# Mutating a nanobody against a FeoA-like protein

The target is a ferrous iron transporter FeoA-like domain-containing protein from Bacteroidota.

Target sequence: MSVADAKTIRLSELPTGTRAVIKEHEQTDFKLTLMEMGCIPGEPVWIEMIAPMGDPMAIQIAGYYLSIRKQDAESIWVEVTPNYPNP

Starting nanobody, numbered sequentially along the chain: QVQLVESGGGLVQAGGSLRLSCAASGYTGSIIAVGWFRQAPGKEREGVAAMETRSGGTLYADSVKGRFTISRDKGKNTVYLQMDSLKPEDTATYYCAARLRGSSTRGFGQWGQGTQVTVSS

All structures and mutation effects described here are computed predictions, not measurements.

## Step 1: Ile32→Leu and Ala50→Leu

Do Ile32→Leu in the binder's CDR1 and Ala50→Leu in its CDR2 leave binding intact?

Result: No, they greatly impair predicted binding. Originally, Ile32 only grazes target Glu43, while Ala50 rests against target Ile40. The variant cannot be placed reliably on the target, and this step alone cannot separate the two mutations. The starting nanobody remains the working design.

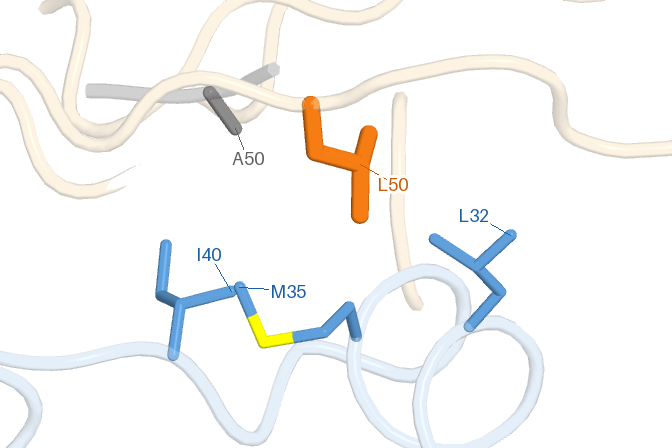
Ala50→Leu near target Leu32, Met35 and Ile40, with the old side chain gray, the new one orange and target residues blue. In every panel, a dashed line is a polar contact in that particular model; the discussion ignores those that don't recur across predictions.

## Step 2: Ala50→Lys

Where does Ala50→Lys belong: stronger binder, weaker binder, or no change?

Result: A much weaker binder, as predicted. Alanine's contact with target Ile40 gives way to an uncertain binding mode. A charged amine is probably costly to bury beside that hydrocarbon side chain. The mutation is dropped.

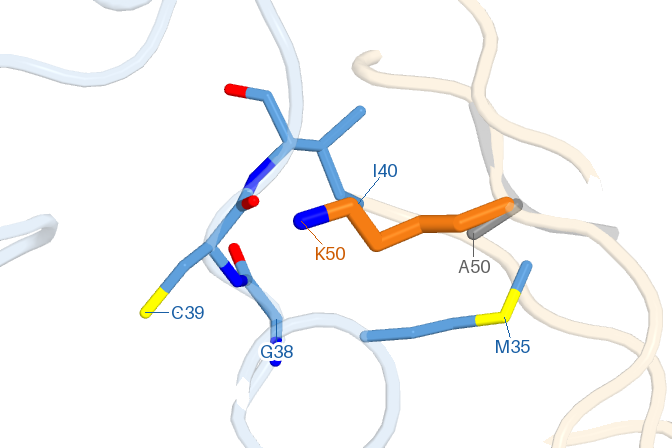
Ala50→Lys overlaid on the earlier pose, with target Met35, Gly38, Cys39 and Ile40.

## Step 3: Ala50→Leu

Is Ala50→Leu by itself deleterious to binding?

Result: Yes, it is predicted to be strongly deleterious, so alanine stays. Leucine is chemically a reasonable partner for target Ile40, yet in this sequence it yields no dependable complex. The contacts do not explain why.

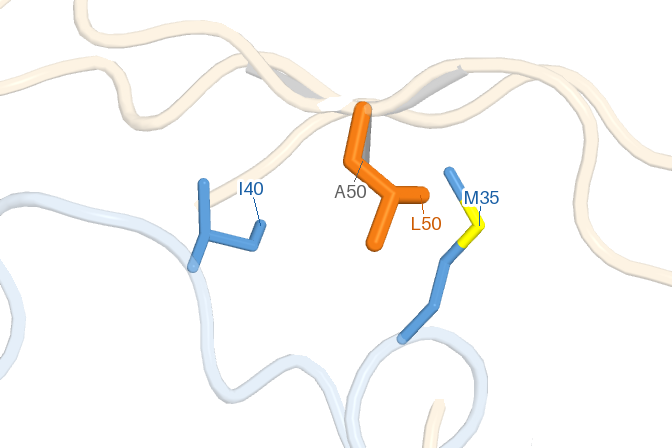
Ala50→Leu overlaid on the earlier pose, with target Met35 and Ile40.

## Step 4: Ser55→Ile and Gly57→Met

Are Ser55→Ile and Gly57→Met, both in CDR2, a favourable change together?

Result: No, they are computed to be very unfavourable, and neither is kept. Ser55 lies lightly against target Pro41 and Gly42, and Gly57 against Ile40 and Pro41. With both enlarged, the binder finds no clear placement. Added bulk may crowd the target or reshape the loop, though either mutation could be responsible.

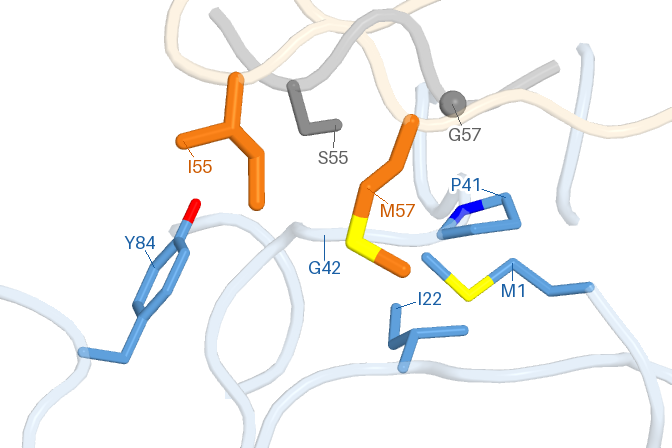
Ser55→Ile and Gly57→Met, with target Met1, Ile22, Pro41, Gly42 and Tyr84.

## Step 5: Leu59→Gly and Gly107→Tyr

Should a variant with Leu59→Gly in CDR2 and Gly107→Tyr in CDR3 bind worse than the working design?

Result: Yes, it is expected to bind worse and is set aside. Leu59 nestles among target His25, Lys31, Met35 and Pro41, and the backbone of Gly107 hydrogen-bonds to target Tyr64. The variant's contacts are uncertain. Lost leucine packing, a tyrosine disturbing CDR3, or both could account for the decline.

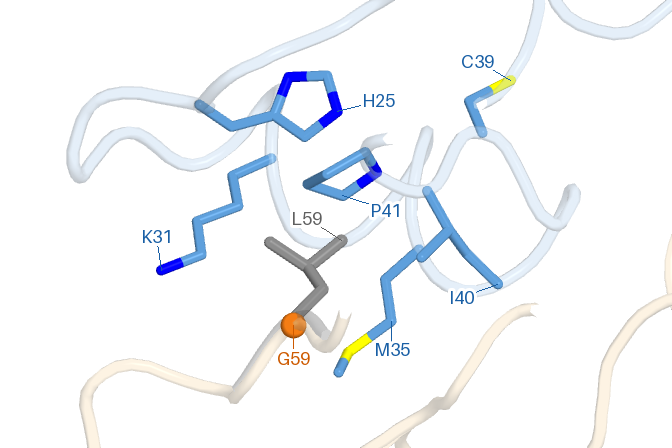
Leu59→Gly overlaid on the earlier pose, with target residues including His25, Lys31, Met35 and Pro41.

## Step 6: Phe108→Pro

What is the net effect on binding of Phe108→Pro in CDR3?

Result: A large net loss in predicted binding. The ring of Phe108 lies against target Glu36 and Gly38, whereas the proline variant has no convincing fit. Proline removes the ring and constrains the backbone next to Gly107's hydrogen bond, and either effect may matter. Phe108 stays.

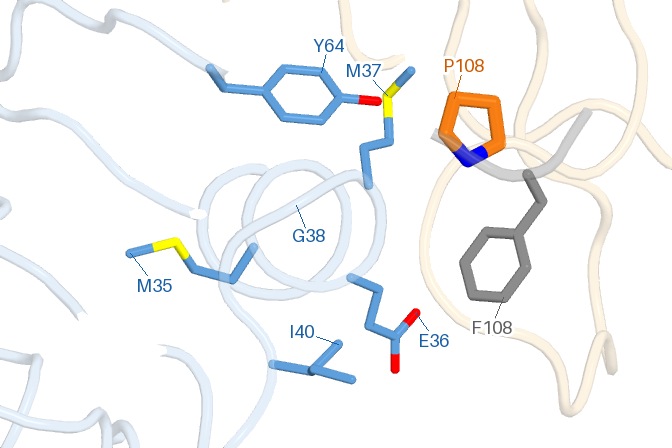
Phe108→Pro, with target residues including Glu36, Met37, Gly38 and Tyr64.

## Step 7: Gly57→Lys

Does Gly57→Lys leave binding intact?

Result: No, it severely impairs modelled binding and is discarded. Gly57 only skims target Ile40 and Pro41, but with lysine there the complex becomes unreliable. Glycine's value may lie in its small size or in the backbone shapes it allows CDR2.

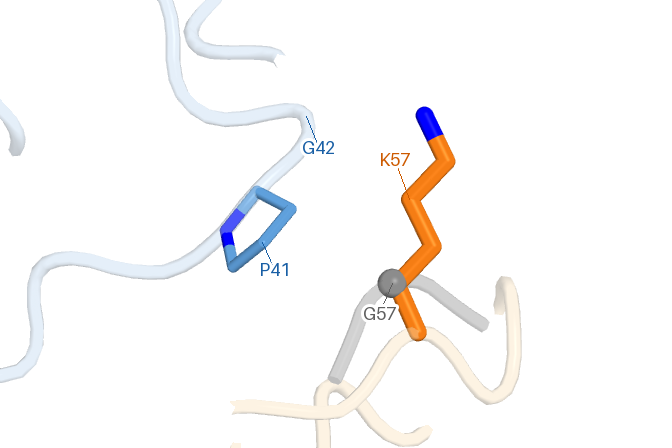
Gly57→Lys, with target Pro41 and Gly42.

## Step 8: Ile32→Leu and Glu52→Asn

Does Ile32→Leu combined with Glu52→Asn in CDR2 give a stronger binder, a weaker binder, or no change?

Result: A stronger predicted binder, which becomes the working design. Glu52 touches target Ile40 and Glu43, bringing two negative charges together. Neutral Asn52 keeps the Ile40 contact and hydrogen-bonds to Glu43 and the backbone of target Pro41. Leu32 makes no consistent contact.

Elsewhere in the binder, Ser55 gains a hydrogen bond to the Pro41 backbone and Leu59 reaches Ile40, while Asp62 loses its hydrogen bond to target Gln27. Trading repulsion for hydrogen bonds is a plausible explanation, but the gain belongs to the pair of mutations.

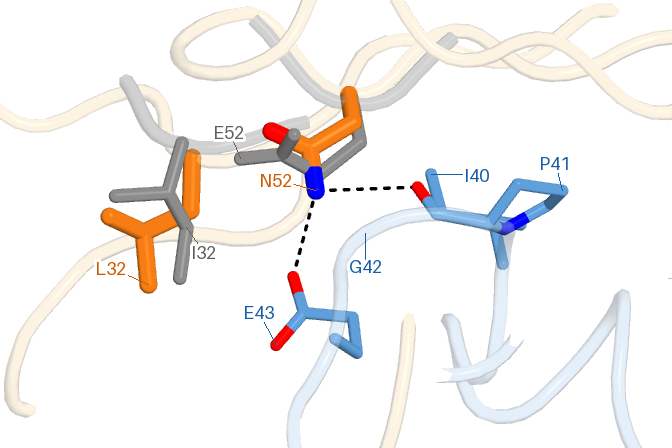
Glu52→Asn and Ile32→Leu, with target Ile40, Pro41, Gly42 and Glu43.

## Step 9: Asn52→Leu

Is Asn52→Leu deleterious to binding?

Result: Yes, highly deleterious in the prediction, so Asn52 stays. Leucine is close to asparagine in size, but its side chain cannot hydrogen-bond to target Pro41 or Glu43. No trustworthy complex emerges, suggesting that the polar amide matters here.

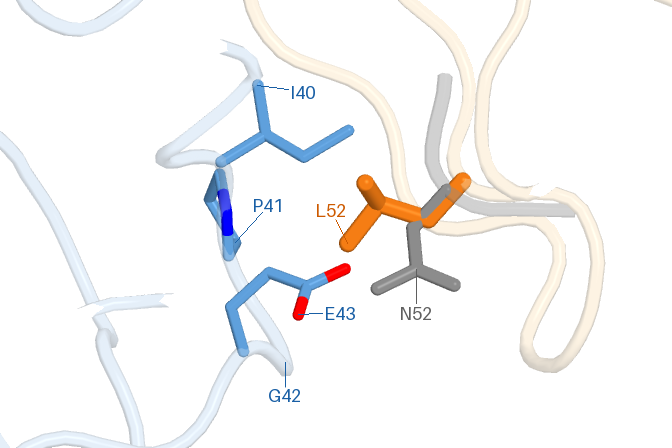
Asn52→Leu overlaid on the earlier pose, with target Ile40 through Glu43.

## Step 10: Asn52→Arg

Is Asn52→Arg a favourable change for binding?

Result: No, it is predicted to be unfavourable and is not kept. Arg52 lies along target Ile40, Gly42 and Glu43 and forms a salt bridge with Glu43. However, binder positions 52 and 55 both lose their hydrogen bonds to the target's Pro41 backbone. The charge pair apparently does not make up for them.

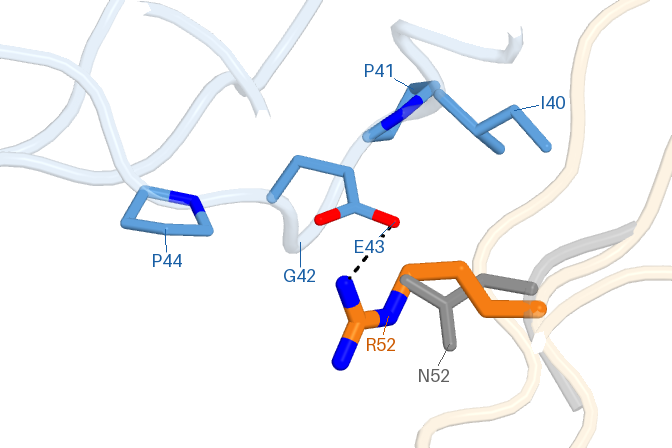
Asn52→Arg, with target Ile40 through Pro44.

## Step 11: Asn52→Ile

Should the Asn52→Ile variant bind worse than the working design?

Result: Yes, it is expected to bind far worse, and asparagine is retained. The variant has no well-defined position on the target. Like leucine, isoleucine offers only hydrocarbon where target Pro41 and Glu43 seem to call for a hydrogen-bond donor.

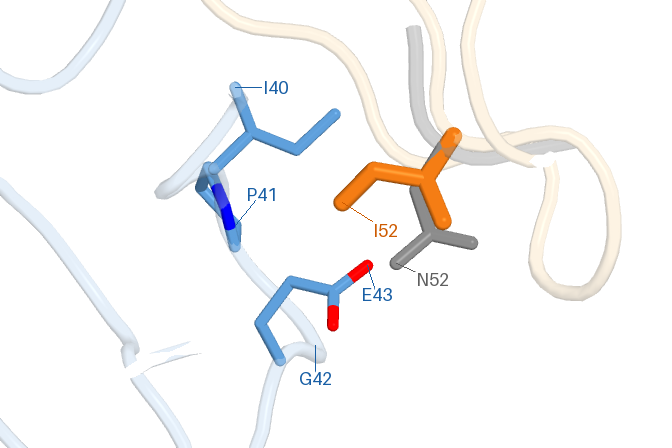
Asn52→Ile overlaid on the earlier pose, with target Ile40 through Glu43.

## Step 12: Ala50→Ser

What is the net effect on binding when the working design takes Ala50→Ser?

Result: A large net loss in computed binding, so serine is rejected. Both residues touch target Ile40, and the contacts alone do not explain the drop. A hydroxyl may pay a price for shedding water against this nonpolar surface.

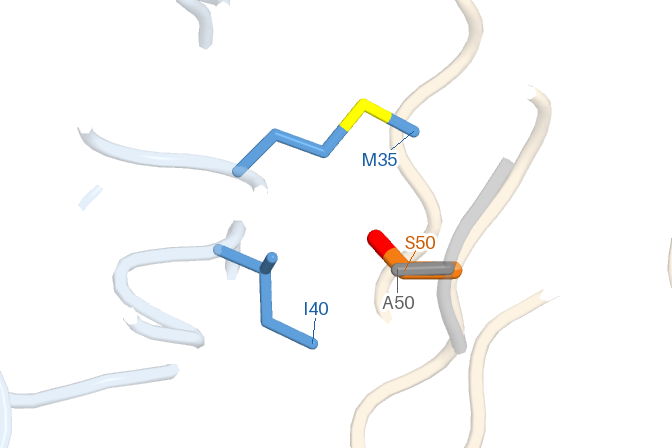
Ala50→Ser, with target Met35 and Ile40.

## Step 13: Ala50→Leu

Does Ala50→Leu leave the current working design's binding intact?

Result: Yes, and it improves predicted binding, so Leu50 is carried forward. Alanine reaches only target Ile40, whereas leucine also meets Met35, probably covering this hydrophobic patch more fully.

The same mutation fares very badly in steps 1 and 3. This variant differs from that of step 1 only in having Asn52 instead of Glu52, so leucine's value appears to depend on its neighbour, perhaps through how CDR2 settles on the target.

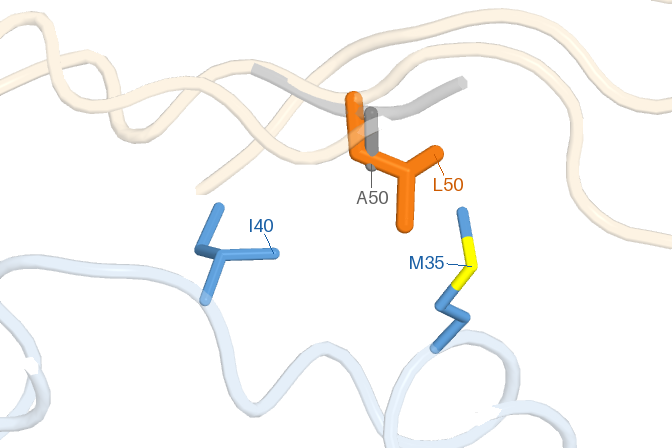
Ala50→Leu, with target Met35 and Ile40.

## Step 14: Arg99→Asn

Which describes Arg99→Asn in CDR3: stronger binder, weaker binder, or no change?

Result: A far weaker binder in the prediction, so Arg99 stays. Arginine forms a salt bridge with target Glu43, hydrogen-bonds to the backbone of target Ala62, and both hydrogen-bonds to and leans against target Tyr64. The asparagine variant cannot be positioned reliably, probably because a short, neutral side chain cannot span these partners.

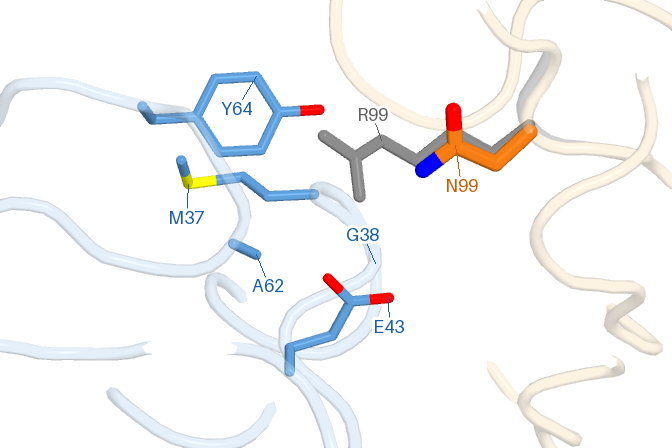
Arg99→Asn overlaid on the earlier pose, with target residues including Glu43, Ala62 and Tyr64.

## Step 15: Thr58→Leu

Is Thr58→Leu in CDR2 deleterious to binding?

Result: No, it is predicted to be advantageous and joins the working design. Thr58 just brushes target Pro41, and Leu58 makes similarly faint contact with Ile40 and Pro41. So small a difference does not explain the gain, although an indirect effect on CDR2 is possible.

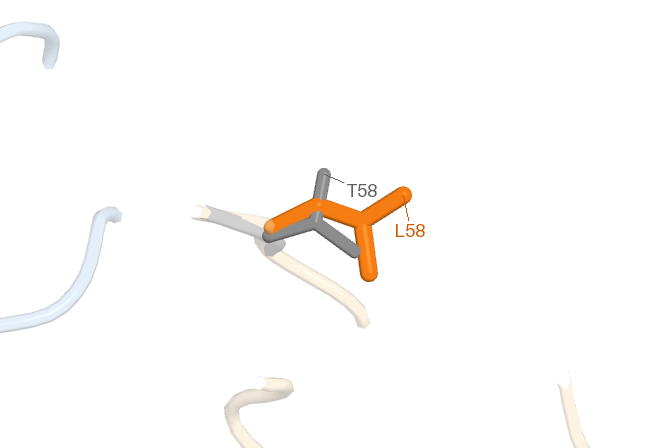
Thr58→Leu, with no target residue near enough to be drawn.

## Step 16: Arg99→Phe

Is Arg99→Phe a favourable change for binding?

Result: No, it is modelled as very unfavourable and is dropped. A phenyl ring could in principle lie against target Tyr64, but it cannot replace arginine's salt bridge to Glu43 or its hydrogen bonds. No clear binding mode remains, suggesting that bulk alone is not enough.

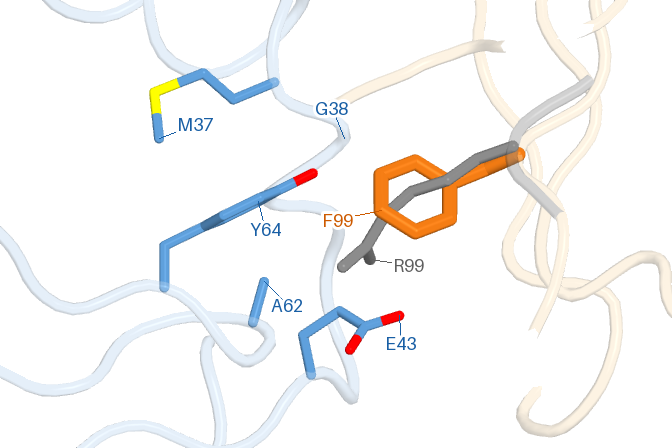
Arg99→Phe overlaid on the earlier pose, with target residues including Glu43, Ala62 and Tyr64.

## Step 17: Gly57→Trp

Should the Gly57→Trp variant bind worse than the working design?

Result: Yes, predicted binding is far worse, and glycine stays. Its light contact with target Ile40 and Pro41 gives way to an uncertain complex. As with lysine, the loop may lack the room or flexibility for a large side chain.

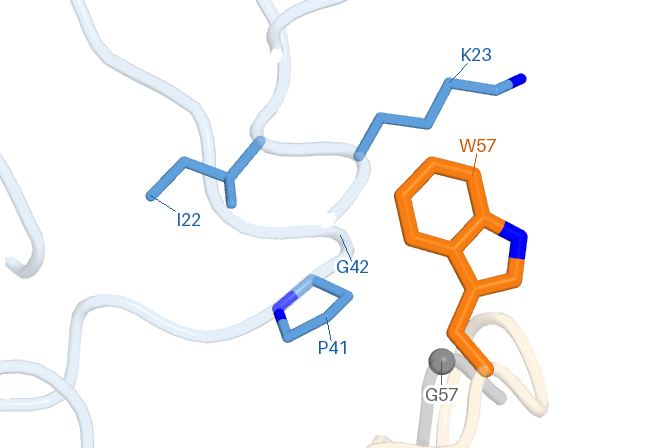
Gly57→Trp, with target Ile22, Lys23, Pro41 and Gly42.

## Which design comes out best?

The best design carries Ile32→Leu, Ala50→Leu, Glu52→Asn and Thr58→Leu. It is predicted to bind far better than the starting nanobody, and its interface is modelled with confidence.

Final sequence: QVQLVESGGGLVQAGGSLRLSCAASGYTGSILAVGWFRQAPGKEREGVALMNTRSGGLLYADSVKGRFTISRDKGKNTVYLQMDSLKPEDTATYYCAARLRGSSTRGFGQWGQGTQVTVSS

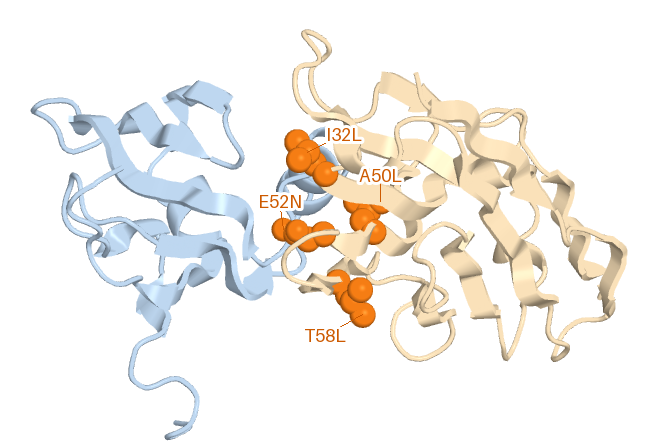
The final complex, with the target pale blue, the binder pale orange and side chains that differ from the start as orange spheres.

## What does this target want from a binder?

The predictions favour nonpolar cover for target Met35 and Ile40, supplied by binder Leu50 and Leu59. Leucine at 50 helps with Asn52 present and harms alongside Glu52. At 52, the preferred residue is a compact, neutral hydrogen-bond donor. In the final complex, Asn52 and Ser55 both bond to the target's Pro41 backbone, although Asn52's bond to Glu43 is no longer seen. Glycine is favoured at 57 and leucine at 58, despite their marginal contacts.

In CDR3, the predictions favour a long, positive Arg99 linking target Glu43, Ala62 and Tyr64, with Phe108 against target Glu36 and Gly38. Binder Arg106 touches target Met37 and Tyr64, and the Gly107 backbone bonds to Tyr64. The framework adds contacts that no mutation tests: Phe37 meets target Glu36, while the Tyr60 backbone and an Asp62 salt bridge hold target Lys31.

The predictions argue against lysine or serine at binder position 50, acidic, purely hydrophobic or long side chains at 52, bulk at 57, asparagine or phenylalanine at 99, and proline at 108. They also favour retrying a chemically sensible mutation once a nearby residue has changed.